# Fitting a minibinder to a STAS domain

How does a small helical protein hold on to a surface where oily side chains lie among polar and charged ones? It has to cover the nonpolar patches without burying polar groups that then lack partners. That is the problem posed by this site on a STAS domain protein from Planctomycetaceae, here approached with a 71-residue minibinder.

Target sequence: MPVAPQITNLDQATVVALGPDYKNITEEIVGSASNVLMTAAANEQPNLVLDFADIEFFGSSFIEVLFRVWKRLQQRGGRFALANVSTYCHEVLKTTHLDSIWPVCATVDDAARVLKTPV

Starting binder: MKKEEISELIYILLIGPDGDDEEGKKAFKEFISDKKNVEFLKEEIEKNFPNKSIAKLLISLLEKAYERVNQ

Modelled complex:
């Protein structure tokens, strides 16, 4: 049975883990990933951590989703961070310089802590 | 072009829509609206990014930017 995406509420941030069905975020599933993330971005807690533990590959459409999520969070005074990013996914973030605007942390707890502390 | 210059152009594509620098944003949109410049950038990406998955992703970002400008 596939594990559904999980949205967890911490004091410092909402945490999204998309789950193993999102291992490769293709054009076929990027829309459902967007829906989960935009739902989480509407939480009372405006800070959001995306847990990349199950994500091994993503394309340009997912980058557009991440920008949309980030903009929604900014409108609410919140911040956006990434955790558990694989080597490949991190290479993509570095190549696009997105790791300079979104904190990339080893763990979800570290990311949530960073979001509570201004840069 | 060098990898760093290509990466910075892609980053500007991703960030520039916020309108912080209207003249720079307009100049870049004019640059990317020219099909010859887009084809040049695709060739430069292919030359400088031997990892085909990353090159394909960068080209896809460039193509999306071209489509937005030419809608």
């Amino acid at each position: 049975m596939p594990v559904a995406p999980q949205i967890t509420n911490l004091d410092q941030a909402t945490v999204v883990a998309l789950g193993p069905d999102y291992k490769n975020i293709t054009e076929e599933i990027v829309g459902s990933a967007s829906n989960v993330l935009m739902t989480a971005a509407a939480n009372e807690q405006p800070n959001l951590v995306l847990d990349f533990a199950d994500i091994e590959f993503f394309g340009s459409s997912f980058i557009e989703v991440l920008f949309r999520v980030w903009k929604r969070l900014q409108q609410r005074g919140g911040r956006f961070a990434l955790a558990n990013v694989s080597t490949y996914c991190h290479e993509v973030l570095k190549t696009t310089h997105l790791d300079s605007i979104w904190p990339v942390c080893a763990t979800v707890d570290d990311a949530a802590r960073v979001l509570k502390t201004p840069v | 072009m060098k990898k760093e210059e290509i990466s910075e152009l892609i980053y500007i594509l991703l960030i520039g829509p916020d309108g912080d620098d209207e003249e720079g944003k307009k100049a870049f949109k004019e640059f990317i609206s020219d099909k010859k410049n887009v084809e040049f950038l695709k060739e430069e990406i292919e030359k400088n990014f031997p990892n085909k998955s990353i090159a394909k992703l960068l080209i896809s970002l460039l193509e999306k930017a071209y489509e937005r400008v030419n809608q």

Every structure and binding outcome here is computed, and none has been measured.

The starting binder meets the target mainly through helices 1 and 4. Each mutant is made from the running best and compared with it. Residues belong to the binder unless labelled as the target's.

## The two contact helices

Mutant 1. Is the binder predicted to be worse after L57→M and K64→L?

Result: Yes, far worse, so the starting design remains the running best. In helix 4, L57 packs against target F58, G59, I63 and V92, while K64 forms a hydrogen bond to target S61 and a salt bridge to target E64. The mutant cannot be placed reliably on the target. Methionine is more flexible than leucine, and leucine cannot replace lysine's charge, so either swap could be responsible.

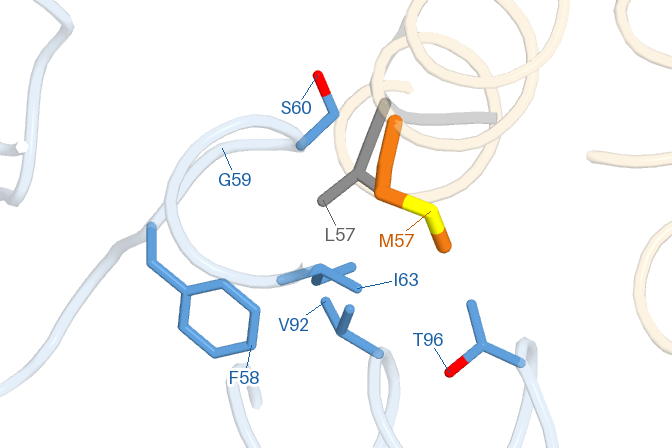
L57→M, laid onto the earlier design's pose, near target F58, I63 and V92, with the old side chain gray, the new one orange and target residues blue. Dashes in these pictures mark polar contacts in a single prediction; some don't hold up in repeat predictions, and the text doesn't count them.

Mutant 2. Are E8→D and Y11→I favourable or unfavourable for predicted binding?

Result: Unfavourable, and both are dropped. In helix 1, E8 only grazes target H97, whereas Y11 rests on target H97 and I101. The mutant has no dependable binding position. Shorter side chains may not reach this patch, and both new residues are less comfortable in a helix than glutamate.

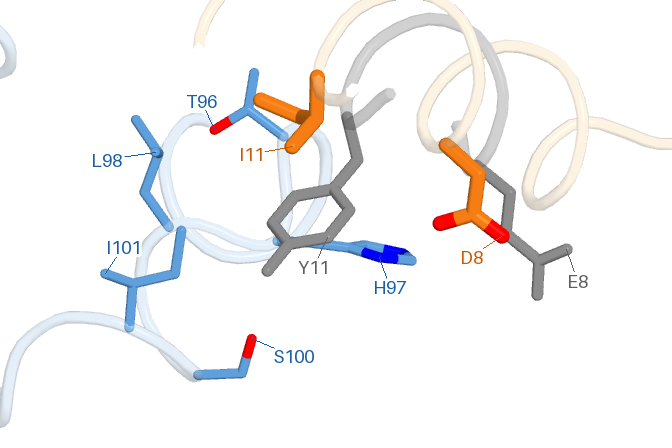
Y11→I and E8→D near target H97, L98 and I101.

Mutant 3. After Y11→F, S53→R, K56→A and S60→D, how well is the binder expected to bind?

Result: Probably better than before, and all four swaps enter the running best. F11 keeps tyrosine's contacts without the hydroxyl. In helix 4, R53 adds target F57 to serine's contact with target Y88, plausibly because its long chain can lie along aromatic rings. Position 56 makes no steady contact in either form. D60 packs against target S60 where serine formed a hydrogen bond, and the salt bridge from K64 to target E64 disappears. No single swap can take the credit.

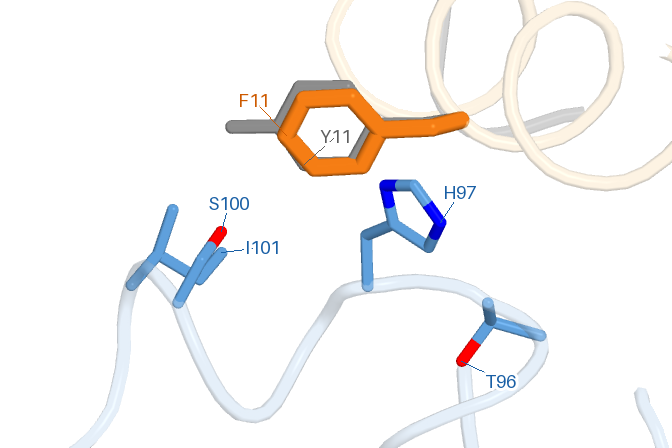
Y11→F beside target H97 and I101.

Mutant 4. Would F11→W be a predicted gain or loss for binding?

Result: A large loss, so F11 stays. Tryptophan touches the same target residues, H97 and I101. Elsewhere, K64 gains a hydrogen bond to target S61, but D60 comes close to the like charge of target E27. The larger ring may shift the binder into a poorer fit.

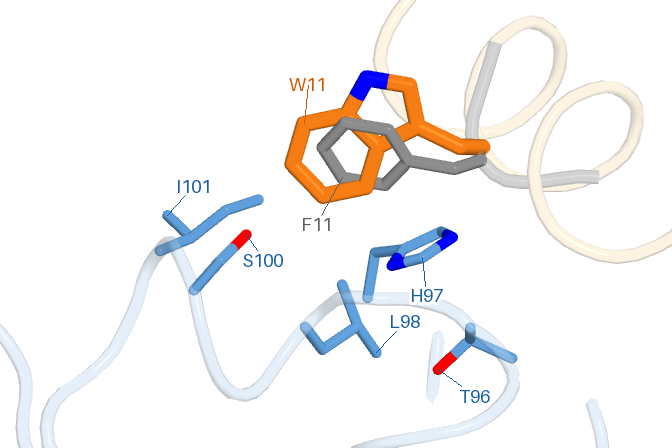
F11→W beside target H97, L98 and I101.

## Helix 2 and the face of helix 4

Mutant 5. Is the binder predicted to be worse after F28→A?

Result: No, it is predicted to bind better, and A28 joins the running best. Neither residue at this helix 2 position touches the target steadily, yet loop residue D18 now packs against target W70 and K71. Removing a bulky ring may let the binder's helices and loop settle differently, an indirect effect.

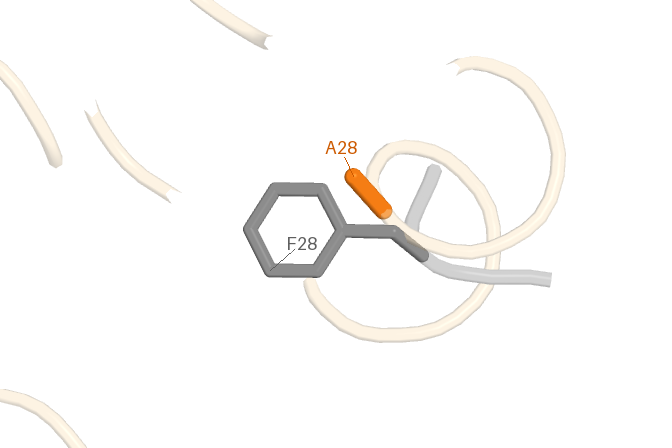
F28→A, with no target residue close enough to be drawn.

Mutant 6. Are L58→M and D60→G favourable or unfavourable for predicted binding?

Result: Unfavourable, and neither is kept. Position 58 moves its contact from target T95 to target T96, as does the hydrogen bond from S7 to the target backbone. G60 gives up aspartate's hydrogen bond and scarcely reaches target S60. E4 and F11 gain contacts, but I54 leaves target Y88 and D18 leaves target W70. The interface appears to slip, and glycine may also loosen helix 4.

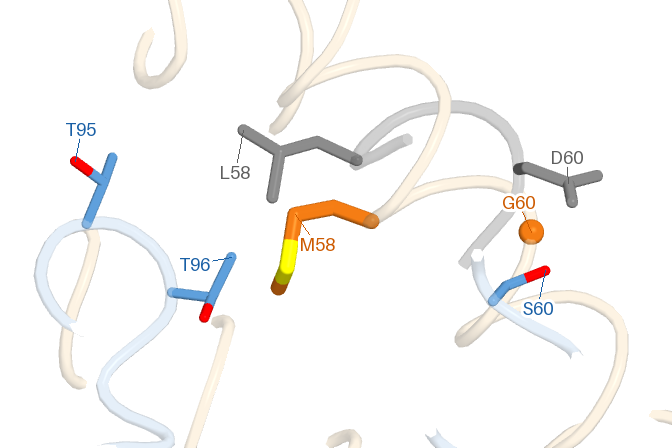
L58→M and D60→G near target S60, T95 and T96.

## The loop after helix 1 and the flanking helices

Mutant 7. After D18→N and K64→R, how well is the binder expected to bind?

Result: Probably much less well, and the running best stands. D18 packs on target W70 and K71 and forms a salt bridge with the latter, whereas neutral N18 merely brushes that lysine. R64 goes beyond lysine's packing on target S60 and E64, adding salt bridges to target E27 and E64 and a hydrogen bond to target S60. Extra polar contacts do not guarantee a better design.

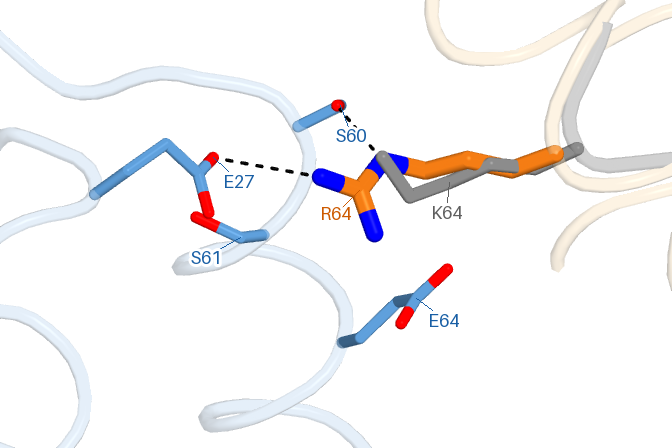
K64→R among target E27, S60, S61 and E64.

Mutant 8. Would L14→G and N51→F be a predicted gain or loss?

Result: A large loss, so both are discarded. L14, in helix 1, packs against target F67, while loop residue N51 lies at the fringe of target Y88 and E91. No convincing complex emerges for the mutant. Glycine removes a nonpolar contact and tends to destabilize helices, though phenylalanine could also disturb the loop.

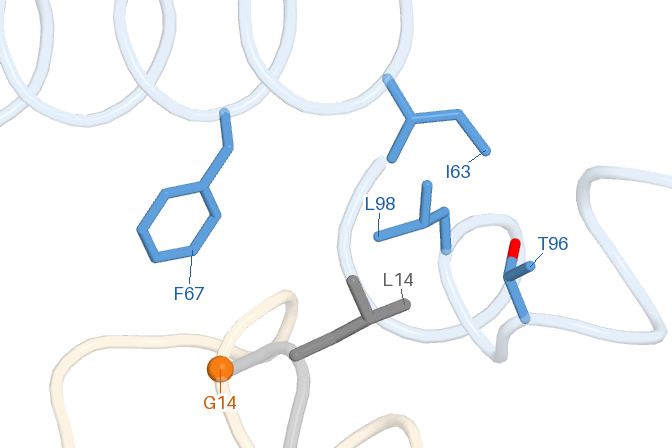
L14→G near target I63, F67 and L98.

Mutant 9. Is the binder predicted to be worse after I6→V and D18→N?

Result: Yes, far worse, and neither swap is carried forward. Position 6, in helix 1, has no steady target contact before or after. N18 trades aspartate's salt bridge and packing for a backbone hydrogen bond with target K71. Losing the charge is a plausible cost, though valine may also weaken the helix.

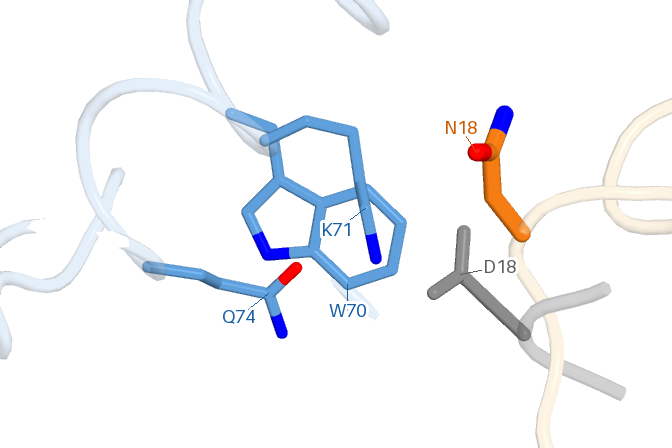
D18→N near target W70, K71 and Q74.

## The patch around target H97 and the serine at target position 60

Mutant 10. Are S7→D and L14→V favourable or unfavourable for predicted binding?

Result: Strongly unfavourable, so S7 and L14 remain. S7, in helix 1, forms a hydrogen bond to the backbone of target T95 and touches target H97. The mutant's placement is uncertain. Aspartate normally cannot donate a hydrogen bond as serine does, and valine may be too short to reach target F67 as leucine does.

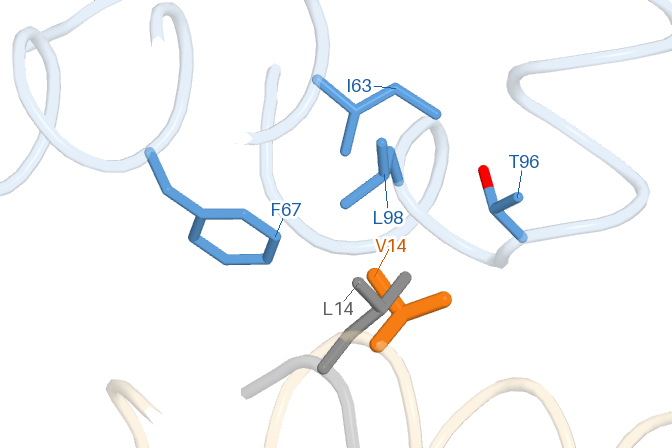
L14→V near target I63, F67 and L98.

Mutant 11. After F11→K and D60→T, how well is the binder expected to bind?

Result: Probably better, and both swaps pass into the running best. K11 keeps the contact with target H97 but not target I101. S7 now forms a hydrogen bond to that histidine, I15 moves from target F67 to target H97 and L98, and D18 leaves target W70. T60 packs on target S60 without aspartate's hydrogen bond. Helix 1 may sit better with a flexible side chain at 11, or removing an acid near target E27 may help.

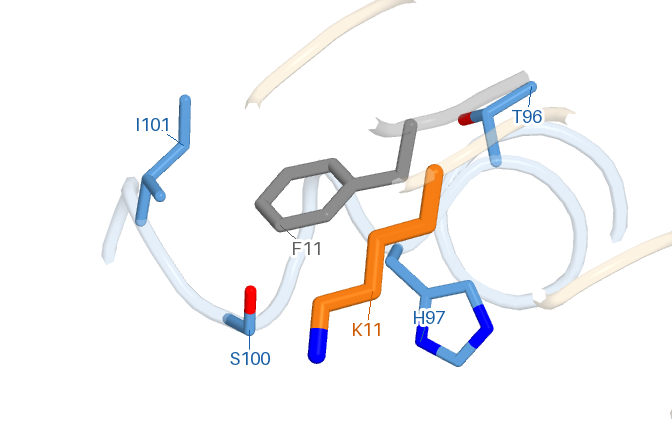
F11→K near target H97 and I101.

## Helix 4 from target Y88 to target E64

Mutant 12. Would L57→F and K64→R be a predicted gain or loss?

Result: A large loss, and the running best is unchanged. F57 adds target F58 and S60 to leucine's contacts with target G59, I63 and V92. R64 forms salt bridges with target E27 and E64 but loses lysine's hydrogen bonds to target S60 and S61. The ring may crowd its site, or arginine may suit the serines less well.

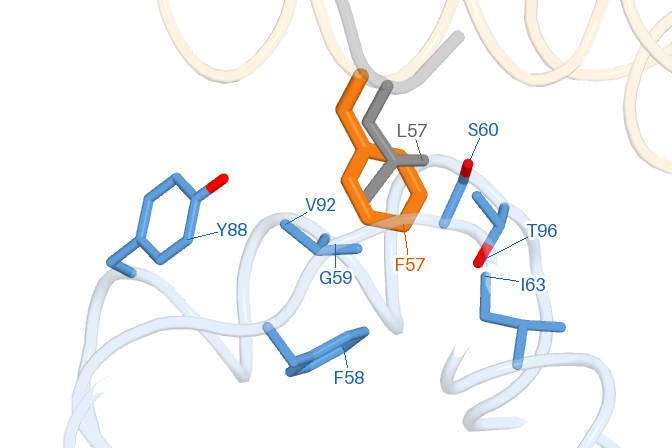
L57→F among target F58, G59, I63 and V92.

Mutant 13. Is the binder predicted to be worse after D18→N and T60→D?

Result: Yes, far worse, so both are dropped. This time position 18 has no steady target contact in either form. D60 adds a hydrogen bond to target S60, and R68 pairs with target E64, but K64 loses its salt bridge to that glutamate and S7 its hydrogen bond to target H97. An acid at 60 might compete for K64, although it has appeared in an improved design before.

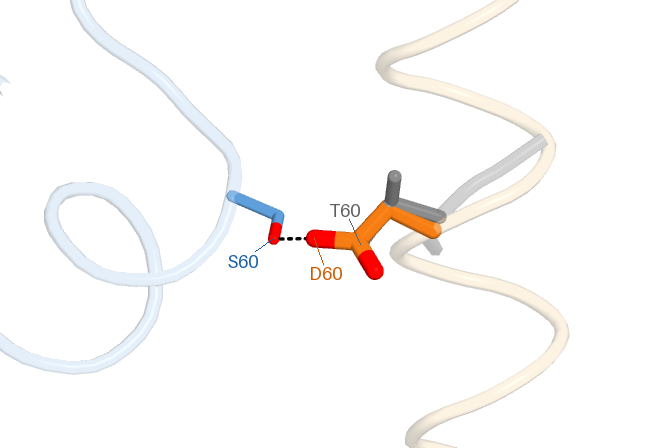
T60→D beside target S60.

Mutant 14. Are I10→A, L57→Y, T60→V and K64→L favourable or unfavourable for predicted binding?

Result: Strongly unfavourable, and none is kept. I10, in helix 1, has only a glancing contact with target T96. The other swaps bring a hydroxyl-bearing ring to leucine's nonpolar site and remove the polar groups facing target S60, S61 and E64. The mutant finds no trustworthy pose, and the blame cannot be divided.

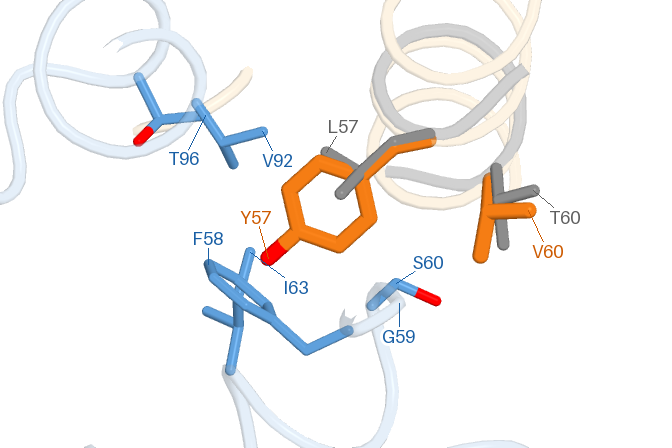
L57→Y and T60→V, laid onto the earlier design's pose, near target F58, S60, I63 and V92.

Mutant 15. After R53→N and T60→S, how well is the binder expected to bind?

Result: Probably better, and this becomes the running best. N53 touches target F57 and Y88 just as arginine does, so that contact needs neither length nor charge. S60, the starting residue restored, forms a hydrogen bond to target S60 where threonine only packs. L57 also regains target F58. The smaller side chains may let helix 4 seat more snugly.

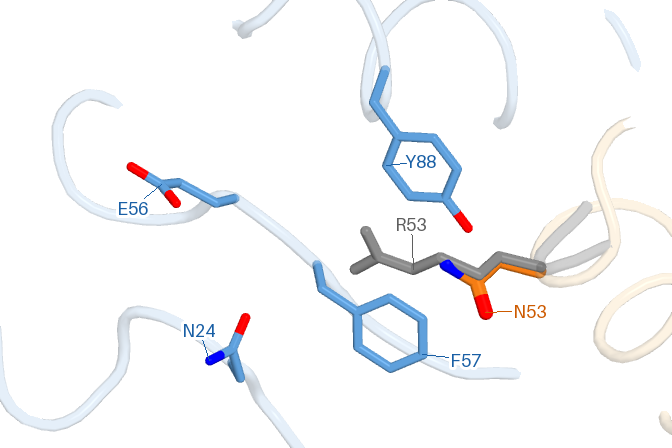
R53→N near target F57 and Y88.

Mutant 16. Would N53→L, I54→S, L58→M and K64→V be a predicted gain or loss?

Result: A large loss, so all four are set aside. The swaps span helix 4, and the mutant has no well-defined place on the target. Serine offers little to replace I54's packing on target Y88 and E91, and valine cannot make K64's polar bonds. Changed contacts at target F57 and T95 could also contribute.

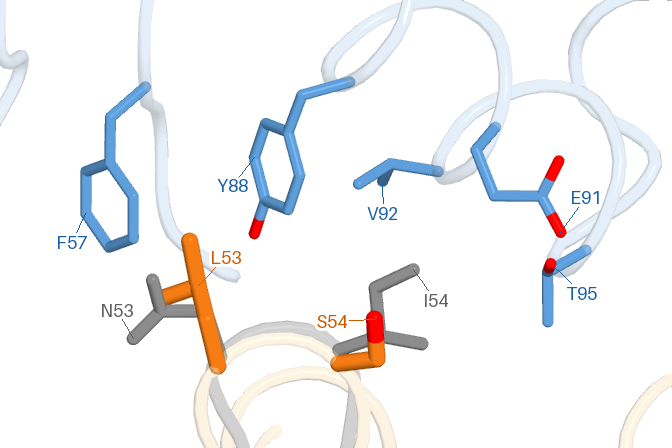
I54→S and N53→L, laid onto the earlier design's pose, near target F57, Y88 and E91.

Mutant 17. With N53 and S60 now present, is the binder predicted to be worse after L57→F and K64→R?

Result: Yes, it is worse, and L57 and K64 stay. F57 spreads onto target S60 and T96, while L61 loses target I63. R64 keeps the salt bridge to target E64 but again lacks the hydrogen bonds to the target serines. Larger side chains may push neighbouring contacts apart.

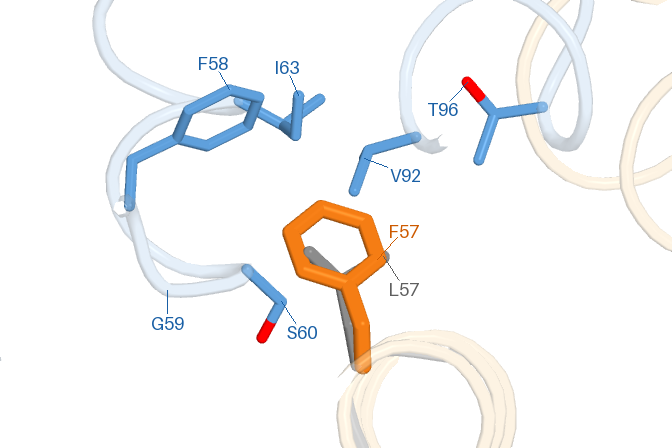
L57→F among target F58, I63, V92 and T96.

## The loop, helix 3 and helix 1

Mutant 18. Are D18→N and E43→K favourable or unfavourable for predicted binding?

Result: Strongly unfavourable, and neither is retained. Position 18 and position 43, in helix 3, make no steady target contact before or after, so the contacts do not explain this. Both swaps make the binder more positive, which might affect its fold or its longer-range attraction to the target.

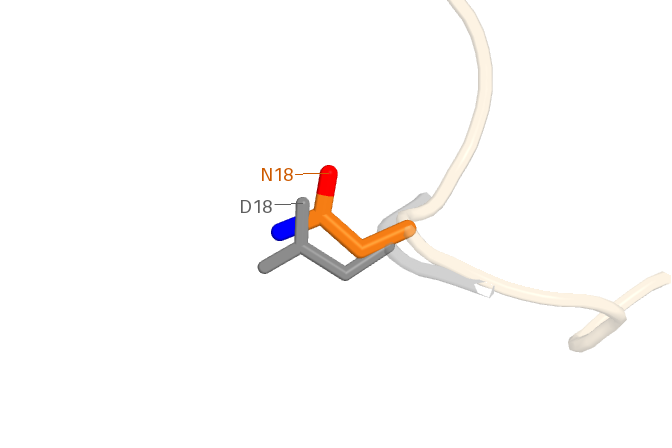
D18→N, with no target residue close enough to be drawn.

Mutant 19. After K11→F and D18→N, how well is the binder expected to bind?

Result: Probably less well, so the running best holds. F11 adds target I101 to lysine's contact with target H97, and N18 picks up target W70. However, I15 loses target H97, L98 and I101. The ring may displace I15 from this patch, but D18→N accompanies a setback wherever it appears and could account for this one too.

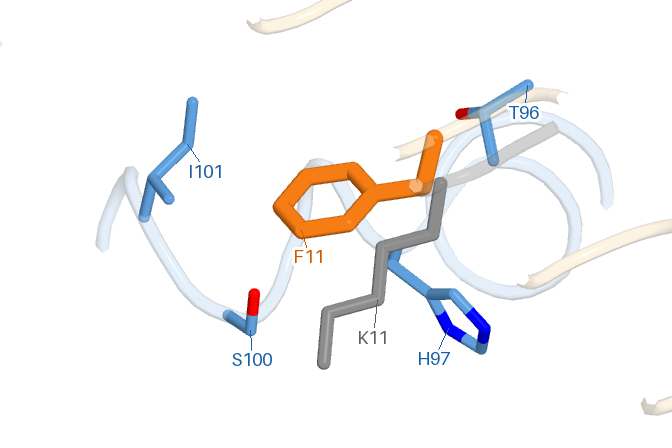
K11→F beside target H97 and I101.

## The whole interface

The overall best is mutant 15, predicted to bind far better than the starting design and with a confidently modelled interface. Its net swaps are Y11→K, F28→A, S53→N and K56→A.

Final binder: MKKEEISELIKILLIGPDGDDEEGKKAAKEFISDKKNVEFLKEEIEKNFPNKNIAALLISLLEKAYERVNQ

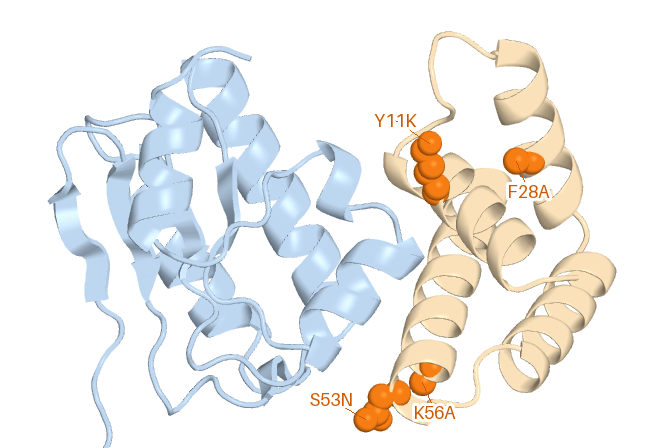
The whole final complex, with the target pale blue, the binder pale orange and the side chains that differ from the start as orange spheres.

## What this target wants

The predictions favour a centre of medium-sized aliphatic side chains. L57 sits against target F58, G59, I63 and V92, supported by I54 on target Y88 and E91, L58 and F49 on target T95, and L61 on target S60 and I63. From helix 1, L14 covers target I63, F67 and L98, and I15 covers target H97, L98 and I101.

Around that centre, they favour polar side chains with matched partners: serine at 7 for the backbone of target T95, serine at 60 for target S60, and lysine at 64 for target S60, S61 and E64. Lysine at 11 lies against target H97, and asparagine at 53 suffices for target F57 and Y88. Away from the interface, alanine is favoured over phenylalanine at 28.

The clearest thing to avoid is tryptophan at 11. Predicted binding also falls in every mutant that replaces L57, L58 or K64, shrinks L14, or turns D18 into asparagine, even though D18 makes no steady contact in the final complex. Those swaps always come with others, so treat them as cautions whose individual costs are unknown.